# Editing a minibinder against an NADPH-dependent FMN reductase-like protein

The target is an NADPH-dependent FMN reductase-like domain-containing protein from Streptomycetaceae.

Target sequence: MKILGLCGSLRSGSLNAAVLRAAAELTPPPRELAVDPGLDRLPFFNADVEQTALPGVVAELRAAVGAADALLIVTPEYAHGTSGVLKNALEWLVGGGEIAAKPVALASASPAITGGDRARAWLAETLTVMGAQVIPQDLRIPQATLKIADGRVTDEATREALATLLDDLAHAVAEAREASGTFAS

Starting binder: MSEEARRAFRRASGLAWYVNQELQRRLESGRNSPAEIRRLRRELNRAYLEFLVTGDVEDAVARMLRVGRR

Computed backbone of the complex, before any changes:
């Protein structure tokens, strides 16, 4: 099983990048987790460009999404909505179709003690409208500066919750494969 | 959600997942051009998203199977 990790934050020393690194560490073979190089590589979405000359970096993102069995999306919980780079990436993914029926797990890390519950709800709803299978389990990591040091998740309870989320995502993939078995022959 | 609706959802989503994986394998092997794969994925996506609105599982299955056979 191959998971693609997407990060909605570009900040140096990003808390959300540390969560993706921990997720990769907690994904032992035969599972694997690949982390996307950075959503800031994508040009701003343009529907005319999409139809005429798909940018190479967009084709790479779509290929990675298509090759993955599932997605893990980690984004900060600041204000309403999600990061601009993540929103832009979703715009490029809407027209591709690689995300259709793809299992997706959501996680967030924030230095604050309050979460943007509306931001997570918006992201889950947007992905669902795009045809993704967003799993009902998610992971919130409030006060993340107490749980992440030197770019690594150090809090054991947080690591256990992340491992559980990855197991939930693997279960969703297994269910998708089982459901597809009636068509493969 | 009813039991019938859950079964219809599992059938349609399982097929959409399966066909999407097949189209990806064709893209990676070079069997089809990237433009052909994009067109087929758009057709798959349209069929699946219309199912999410209409609930017509038999129409969706028929349409997605046609995409997978091309």
């Amino acid at each position: 099983m191959k998971i693609l990790g997407l990060c909605g934050s570009l900040r140096s020393g990003s808390l959300n990048a540390a969560v993706l690194r921990a997720a990769a560490e907690l994904t032992p073979p035969p599972r694997e987790l690949a982390v996307d190089p950075g959503l800031d590589r994508l040009p701003f979405f343009n529907a005319d460009v999409e139809q005429t000359a798909l940018p190479g970096v967009v084709a790479e993102l779509r290929a990675a999404v298509g090759a993955a069995d599932a997605l893990l999306i980690v984004t900060p919980e600041y204000a309403h909505g999600t990061s601009g780079v993540l929103k832009n990436a979703l715009e490029w993914l809407v027209g591709g179709g690689e995300i259709a029926a793809k299992p997706v797990a959501l996680a967030s890390a924030s230095p604050a003690i309050t979460g943007g519950d509306r931001a997570r709800a918006w992201l889950a709803e947007t992905l669902t409208v795009m045809g993704a299978q967003v799993i009902p389990q998610d992971l919130r990591i409030p006060q993340a500066t107490l749980k992440i040091a030197d770019g690594r998740v150090t809090d054991e309870a947080t690591r256990e919750a992340l491992a559980t989320l990855l197991d939930d995502l693997a279960h969703a993939v297994a269910e998708a494969r089982e459901a597809s078995g009636t068509f493969a022959s | 959600m009813s039991e019938e609706a859950r079964r219809a959802f599992r059938r349609a989503s399982g097929l959409a997942w399966y066909v999407n994986q097949e189209l990806q394998r064709r893209l990676e092997s070079g069997r089809n051009s990237p433009a052909e794969i994009r067109r087929l994925r758009r057709e798959l996506n349209r069929a699946y998203l219309e199912f999410l609105v209409t609930g017509d599982v038999e129409d969706a299955v028929a349409r997605m199977l046609r995409v997978g056979r091309r």

None of these binders has been made or tested; all structures and binding effects are computed.

## Arg10His, Leu15Phe, Gln24Met and Leu49Tyr

In the template (the best design so far), Leu15 rests on target Phe183 and Gln24 on Gly66 and Ala67. Binder Arg10 grazes target Ala179, and Leu49 the Val129–Gly131 stretch. Is this mutant likely to gain or lose affinity?

Result: Likely to lose a great deal. No reliable binding pose emerges, and the blame cannot be divided among the edits.

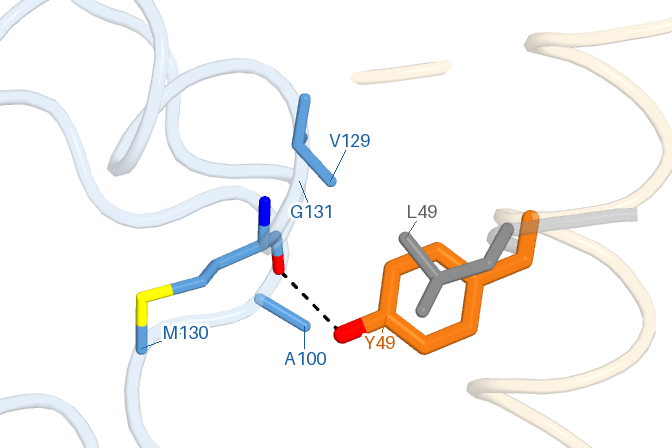
Leu49Tyr near target Val129, Met130 and Gly131, with the old side chain gray, the new one orange and target residues blue. These views use one predicted model apiece and draw its polar contacts as dashes; the text goes by what most predictions agree on, which may be fewer bonds.

## Arg10Val and Gly14Glu

Binder Arg10 brushes target Ala179, while Gly14 lies just against Ala176, Ala179 and Ser180. Should this mutant be considered a downgrade?

Result: Yes, a steep predicted downgrade, with no convincing complex. Glycine lets helices approach closely, so glutamate may crowd the target helix, though the lost arginine could also matter.

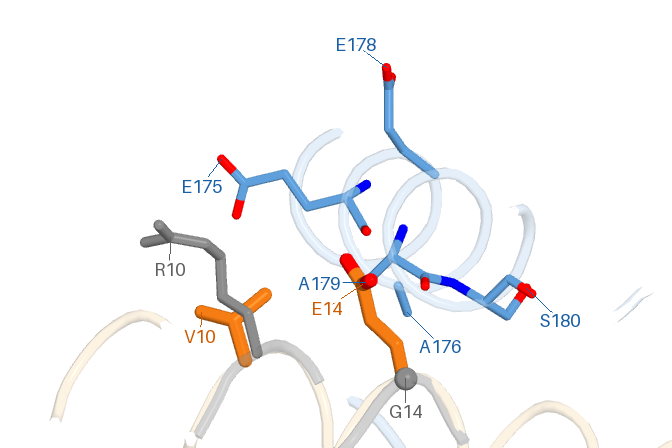
Gly14Glu and Arg10Val, overlaid on the template's pose, beside target Ala176, Glu178, Ala179 and Ser180.

## Tyr18Glu and Gln24Asp

Binder Tyr18 lies on target Ser180 and Ala184, and Gln24 on Gly66 and Ala67. Is the mutant a better, worse or equivalent binder?

Result: A much worse binder, by prediction, and its placement is uncertain. Both edits bring negative charge to small, uncharged target residues, which may offer little compensation for displaced water.

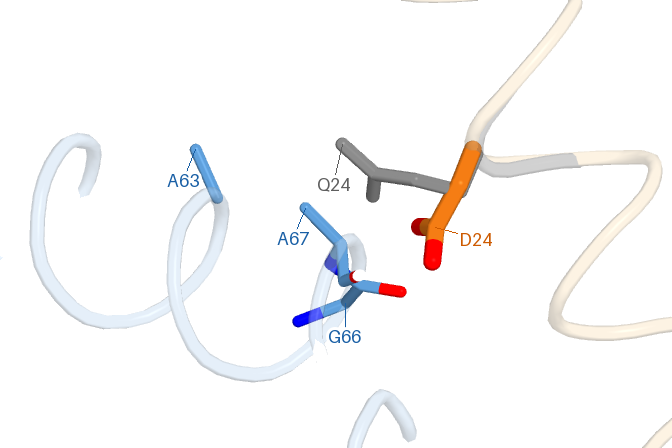
Gln24Asp, overlaid on the template's pose, near target Ala63, Gly66 and Ala67.

## Phe9Leu, Gln21Thr, Leu49Tyr and Val61Gln

Binder Gln21 hydrogen-bonds to target Asp69. Phe9 skims target Gln133, Leu49 skims Val129–Gly131, and Val61 has no lasting partner. Do these edits strengthen or weaken the complex?

Result: They are predicted to weaken it severely, leaving no dependable pose. Leu49Tyr recurs here, which makes its bulk a suspect, but it is never tried alone.

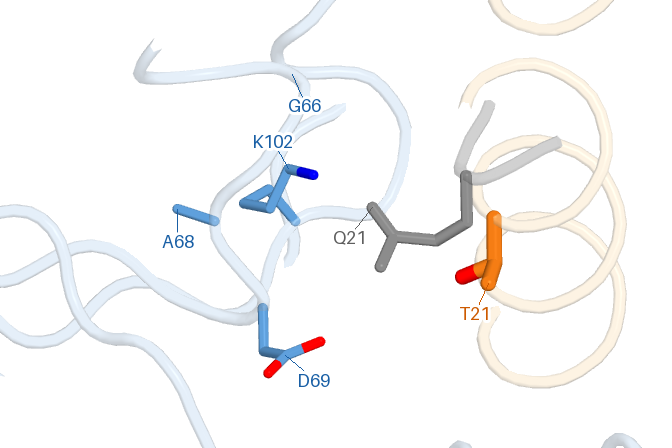
Gln21Thr near target Gly66, Ala68, Asp69 and Lys102.

## Trp17Tyr and Asn32Lys

Binder Trp17 sits against target Ala101, Ala176 and Arg177; Asn32, in a loop, makes no regular contact. Is affinity likely to rise or fall?

Result: Likely to rise, and this mutant becomes the template. Tyr17 keeps those contacts, adds target Pro103 and hydrogen-bonds to Asp69, although binder Arg41 loses its salt bridge to target Glu98. Lys32 stays clear of the target, so the probable source of the gain is tyrosine, which combines a ring for packing with a hydroxyl for bonding.

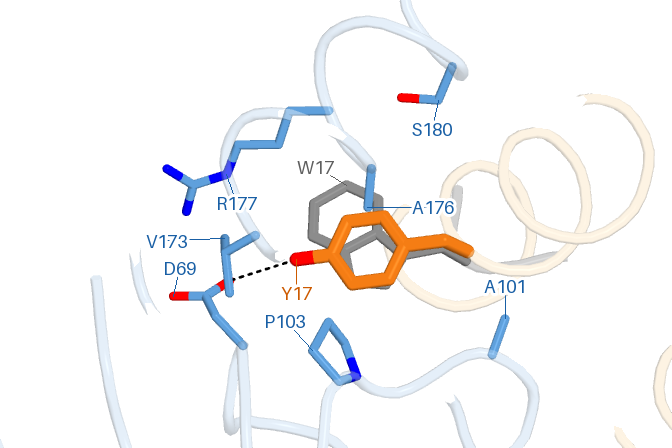
Trp17Tyr among target Asp69, Ala101, Pro103, Ala176 and Arg177.

## Gln24Arg and Arg41Leu

Binder Gln24 meets target Gly66 and Ala67, and Arg41 leans on Glu98. Would this mutant be a step down from the template?

Result: Yes, a large predicted step down, without a credible pose. Arginine may be too long for the shallow surface at target Gly66, or leucine ill suited to acidic Glu98.

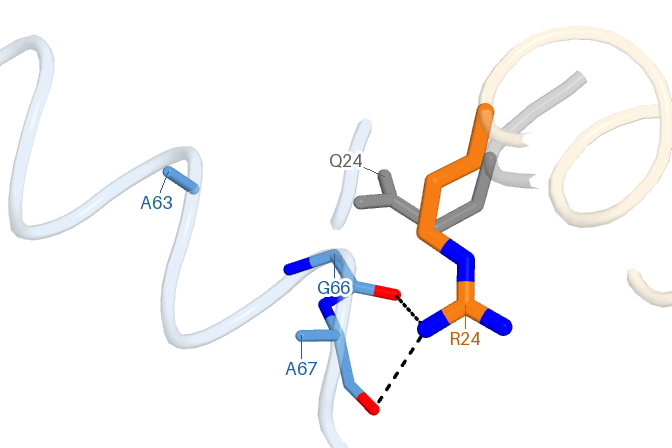
Gln24Arg facing target Ala63, Gly66 and Ala67.

## Arg10Asn, Gln21Glu, Glu28Asn and Leu49Glu

Binder Gln21 hydrogen-bonds to target Asp69, and Leu49 packs against Met130. Arg10 and Glu28 only brush target Ala179 and Ala67, respectively. Better binder, worse binder or equivalent?

Result: Far worse in the prediction, which finds no settled complex. Plausibly, binder Glu21 repels target Asp69, and Glu49 puts charge against nonpolar Met130.

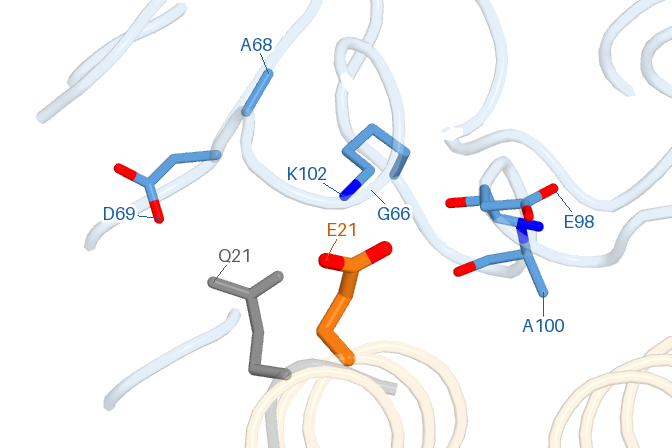
Gln21Glu, overlaid on the template's pose, near target Asp69, Glu98 and Lys102.

## Asn20Gly and Leu52Ser

Binder Asn20 hydrogen-bonds to the backbone of target Gly97, Glu98 and Ala100, while Leu52 lightly touches Thr128 and Gly131. Is the complex strengthened or weakened?

Result: Greatly weakened, as modelled. Neither new residue holds on to the target. Binder Tyr17 and Tyr48 leave target Ala101, and Asn45 leaves Gly97. A restored Arg41–Glu98 salt bridge and fresh packing by binder Leu49 and Val61 do not compensate. The asparagine's amide probably anchors this target loop, though Leu52Ser may share the blame.

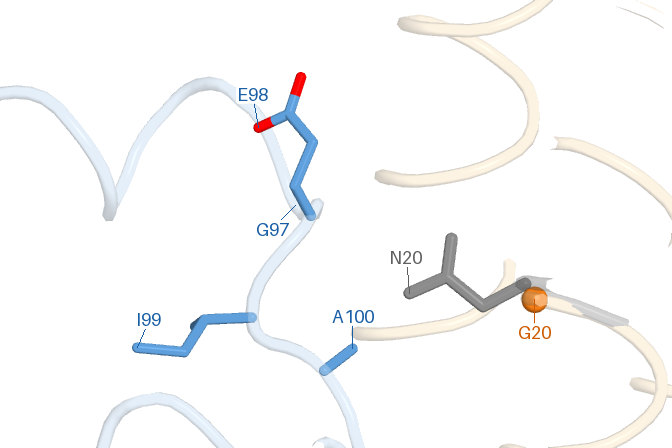
Asn20Gly beside target Gly97, Glu98, Ile99 and Ala100.

## Gln24Ser and Arg70Gln

Binder Gln24 lies across target Gly66 and Ala67; the terminal Arg70 has no consistent partner. Is the mutant likely to gain or lose affinity?

Result: Likely to gain substantially, and both edits are carried forward. Ser24 sits on target Gly66 and hydrogen-bonds to its backbone, while Gln70 remains free. Binder Tyr17 now reaches target Lys102, and Arg41 regains its salt bridge to Glu98. A short hydroxyl-bearing side chain probably lets the helix settle closer, which would fit the poor showing of mutants with methionine, arginine or charged aspartate here.

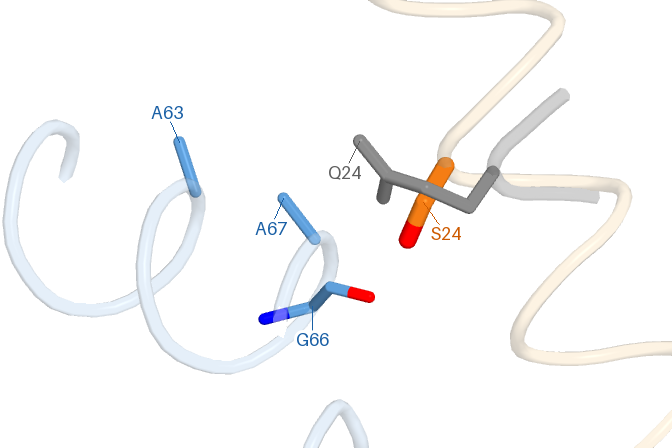
Gln24Ser next to target Ala63, Gly66 and Ala67.

## Leu15Tyr and Ala16Val

Binder Leu15 contacts target Phe183, and Ala16 just reaches Ala101. Does this mutant count as a downgrade?

Result: Yes, a major predicted downgrade. Tyr15 stays on target Phe183, and Val16 presses on Ala100 and Ala101. Binder Phe9 and Tyr48 pick up target Gln133, and Arg41 picks up Gly96, but Tyr17 loses Lys102. The added contacts do not explain the decline; branched valine may wedge the helix away from the target loop.

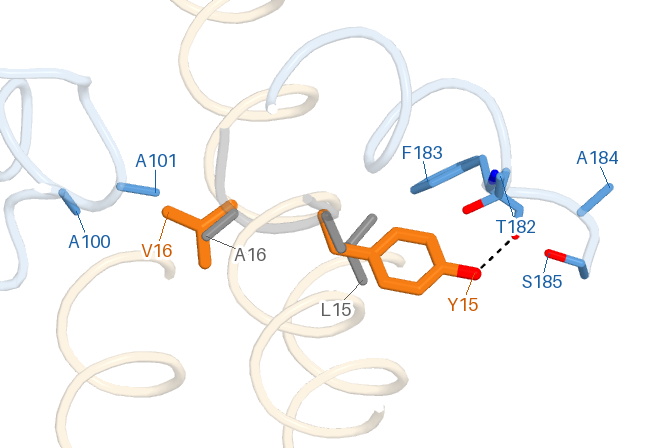
Leu15Tyr and Ala16Val with target Ala100, Ala101 and Phe183.

## Tyr18Gly, Val19Ile, Met64Leu and Gly68Tyr

Binder Tyr18 covers target Ser180 and Ala184, whereas Val19, Met64 and Gly68 have no stable target contact. Is this a better, worse or equivalent binder?

Result: A better binder, as computed, and the new template. Gly18 only grazes target Ser180 and Phe183, and Leu64 makes no contact. Ile19 and Tyr68 both close on target Phe183, with Tyr68 also hydrogen-bonding to its backbone. Enclosing that ring probably outweighs losing Tyr18, though no edit is isolated.

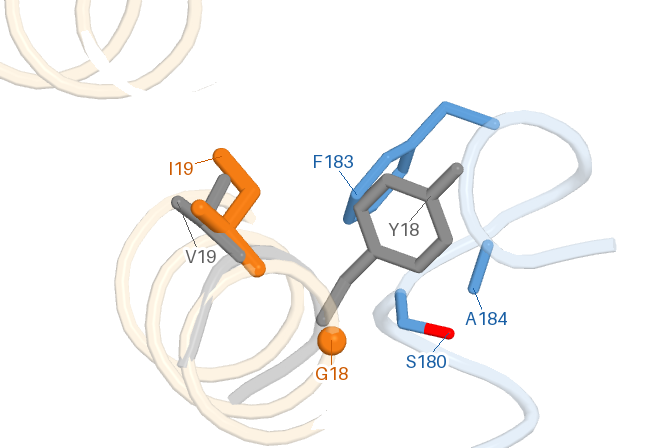
Tyr18Gly and Val19Ile near target Ser180, Phe183 and Ala184.

## Tyr17Gln and Arg25Glu

Binder Tyr17 hydrogen-bonds to the backbone of target Asp69 and nestles against Ala101, Lys102, Pro103 and Ala176. Arg25 has no regular partner. Do the edits strengthen or weaken the complex?

Result: They are expected to weaken it sharply, and no trustworthy pose remains. Glutamine can hydrogen-bond, but probably cannot fill this pocket as a ring does. The charge reversal at binder position 25 may contribute.

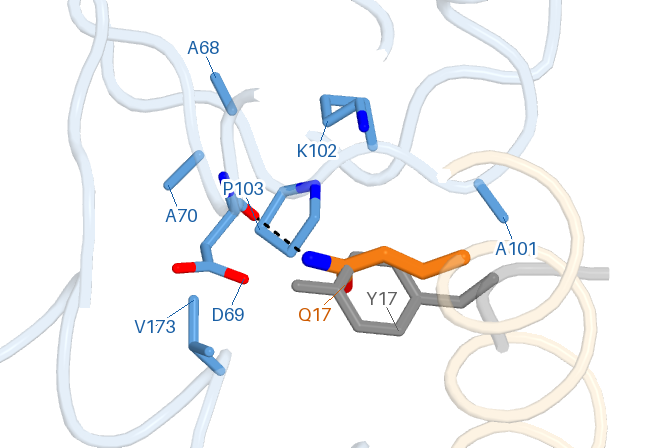
Tyr17Gln among target Asp69, Ala101, Lys102 and Pro103.

## Leu15Phe, Arg41Met, Tyr48Thr and Leu49Ala

Binder Arg41 lies along target Gly97 and forms a salt bridge with Glu98. Leu15 touches target Phe183, Tyr48 touches Ala101 and Gly131, and Leu49 touches Met130. Is affinity likely to be gained or lost?

Result: Likely lost, by a wide margin, with no clear docking position. Shrinking binder residues 48 and 49 together may strip away much of the second helix's packing, though the other edits cloud the picture.

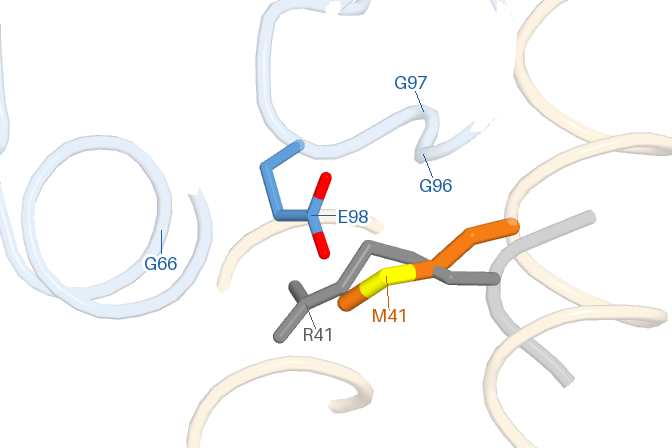
Arg41Met near target Gly96, Gly97 and Glu98.

## Phe9His, Tyr17Asn, Leu52Met and Tyr68Lys

Binder Tyr17 fills the pocket by target Ala101 and Pro103, and Tyr68 holds Phe183. Phe9 skims target Gln133, and Leu52 skims Thr128 and Gly131. Is this mutant a step down?

Result: Yes, a very large predicted one; the binder cannot be placed reliably. Both tyrosines supply packing and a backbone hydrogen bond, so their removal is the likeliest cause.

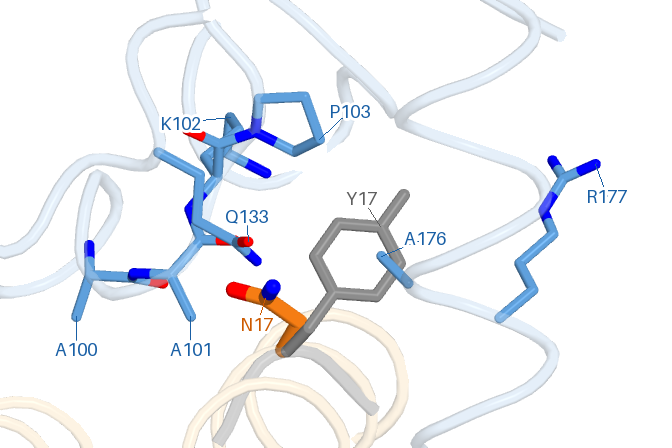
Tyr17Asn, overlaid on the template's pose, near target Ala101, Lys102, Pro103 and Ala176.

## Leu15Tyr and Arg41Met

Binder Leu15 rests on target Phe183, while Arg41 touches Gly97 and pairs with Glu98. Better binder, worse binder or equivalent?

Result: About equivalent in predicted binding, so the template stays. Tyr15 keeps target Phe183, and Met41 lies against Glu98 without a salt bridge. Binder Phe9, Tyr17 and Asn20 add packing on target Gln133, Arg177 and Glu98, respectively, while Gln21 loses its hydrogen bond to Lys102. The salt bridge thus seems dispensable. Tolerance of Tyr15 also points to Ala16Val in the earlier pairing, although the template has since changed.

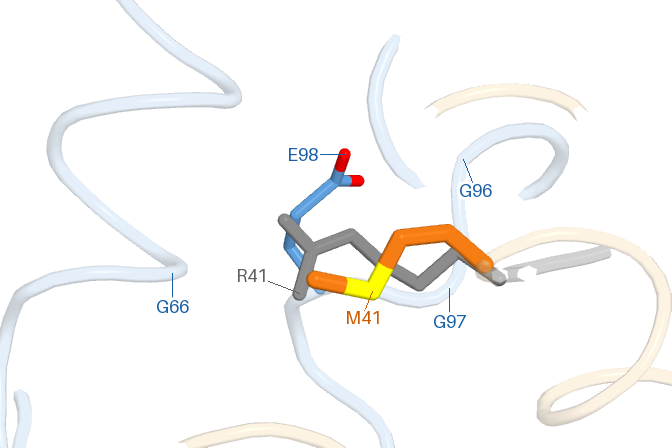
Arg41Met alongside target Gly96, Gly97 and Glu98.

## Ser13Ala, Gln21Met, Arg38Phe and Arg42Lys

Binder Gln21 hydrogen-bonds to target Asp69 and Lys102. The others touch the target lightly: Ser13 at Ala101 and Gln133, Arg38 at Leu54 and Arg62, and Arg42 at Gly95 and Gly96. Is the complex strengthened or weakened?

Result: Neither, as modelled, and the template is retained. Met21 packs against target Ala68 and Asp69, binder Tyr17 gains a hydrogen bond to Asp69, and the other edited positions remain peripheral. These gains may offset the glutamine's lost bonds.

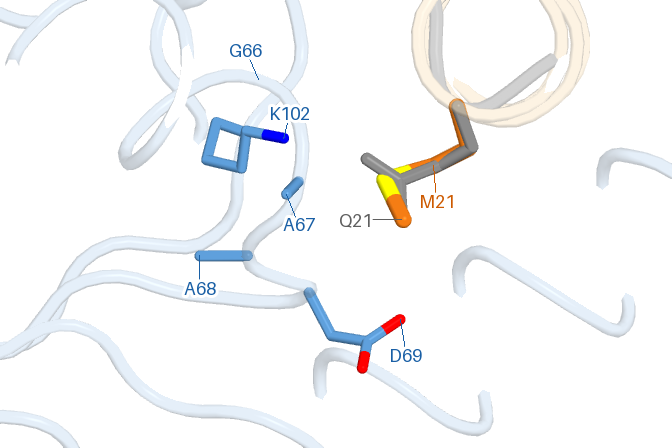
Gln21Met beside target Ala68, Asp69 and Lys102.

## The final design

The best design carries Trp17Tyr, Tyr18Gly, Val19Ile, Gln24Ser, Asn32Lys, Met64Leu, Gly68Tyr and Arg70Gln. It is predicted to bind far better than the starting design, with a confidently modelled interface.

Final binder: MSEEARRAFRRASGLAYGINQELSRRLESGRKSPAEIRRLRRELNRAYLEFLVTGDVEDAVARLLRVYRQ

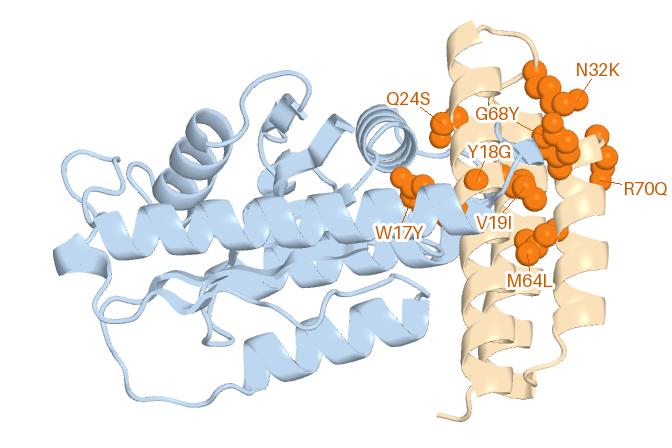
The whole final complex, with the target pale blue, the binder pale orange and side chains that differ from the start as orange spheres.

## What this target wants from a binder

On the binder's first helix, the predictions favor tyrosine at 17 for the pocket by target Asp69, Ala101 and Pro103, asparagine at 20 for the Gly97–Ala100 backbone, and serine at 24 for the Gly66 backbone. Binder position 21 appears to accept a long, neutral side chain, either glutamine or methionine.

Around target Phe183, they favor nonpolar or aromatic groups, supplied by binder Leu15, Ile19 and Tyr68. On the second helix, binder Tyr48 and Leu49 cover target Ala101, Met130 and Gly131, while Asn45 hydrogen-bonds to the Val94 backbone. Binder Arg10 and Arg41 form salt bridges with target Glu178 and Glu98, respectively, though the latter seems optional.

The predictions disfavor mutants that enlarge binder residues 14 or 16, remove the ring at 17 or the amide at 20, shrink 48 and 49, or put acidic side chains at 18, 21, 24 or 49. Every mutant combines several edits, so these position-by-position preferences remain inferences.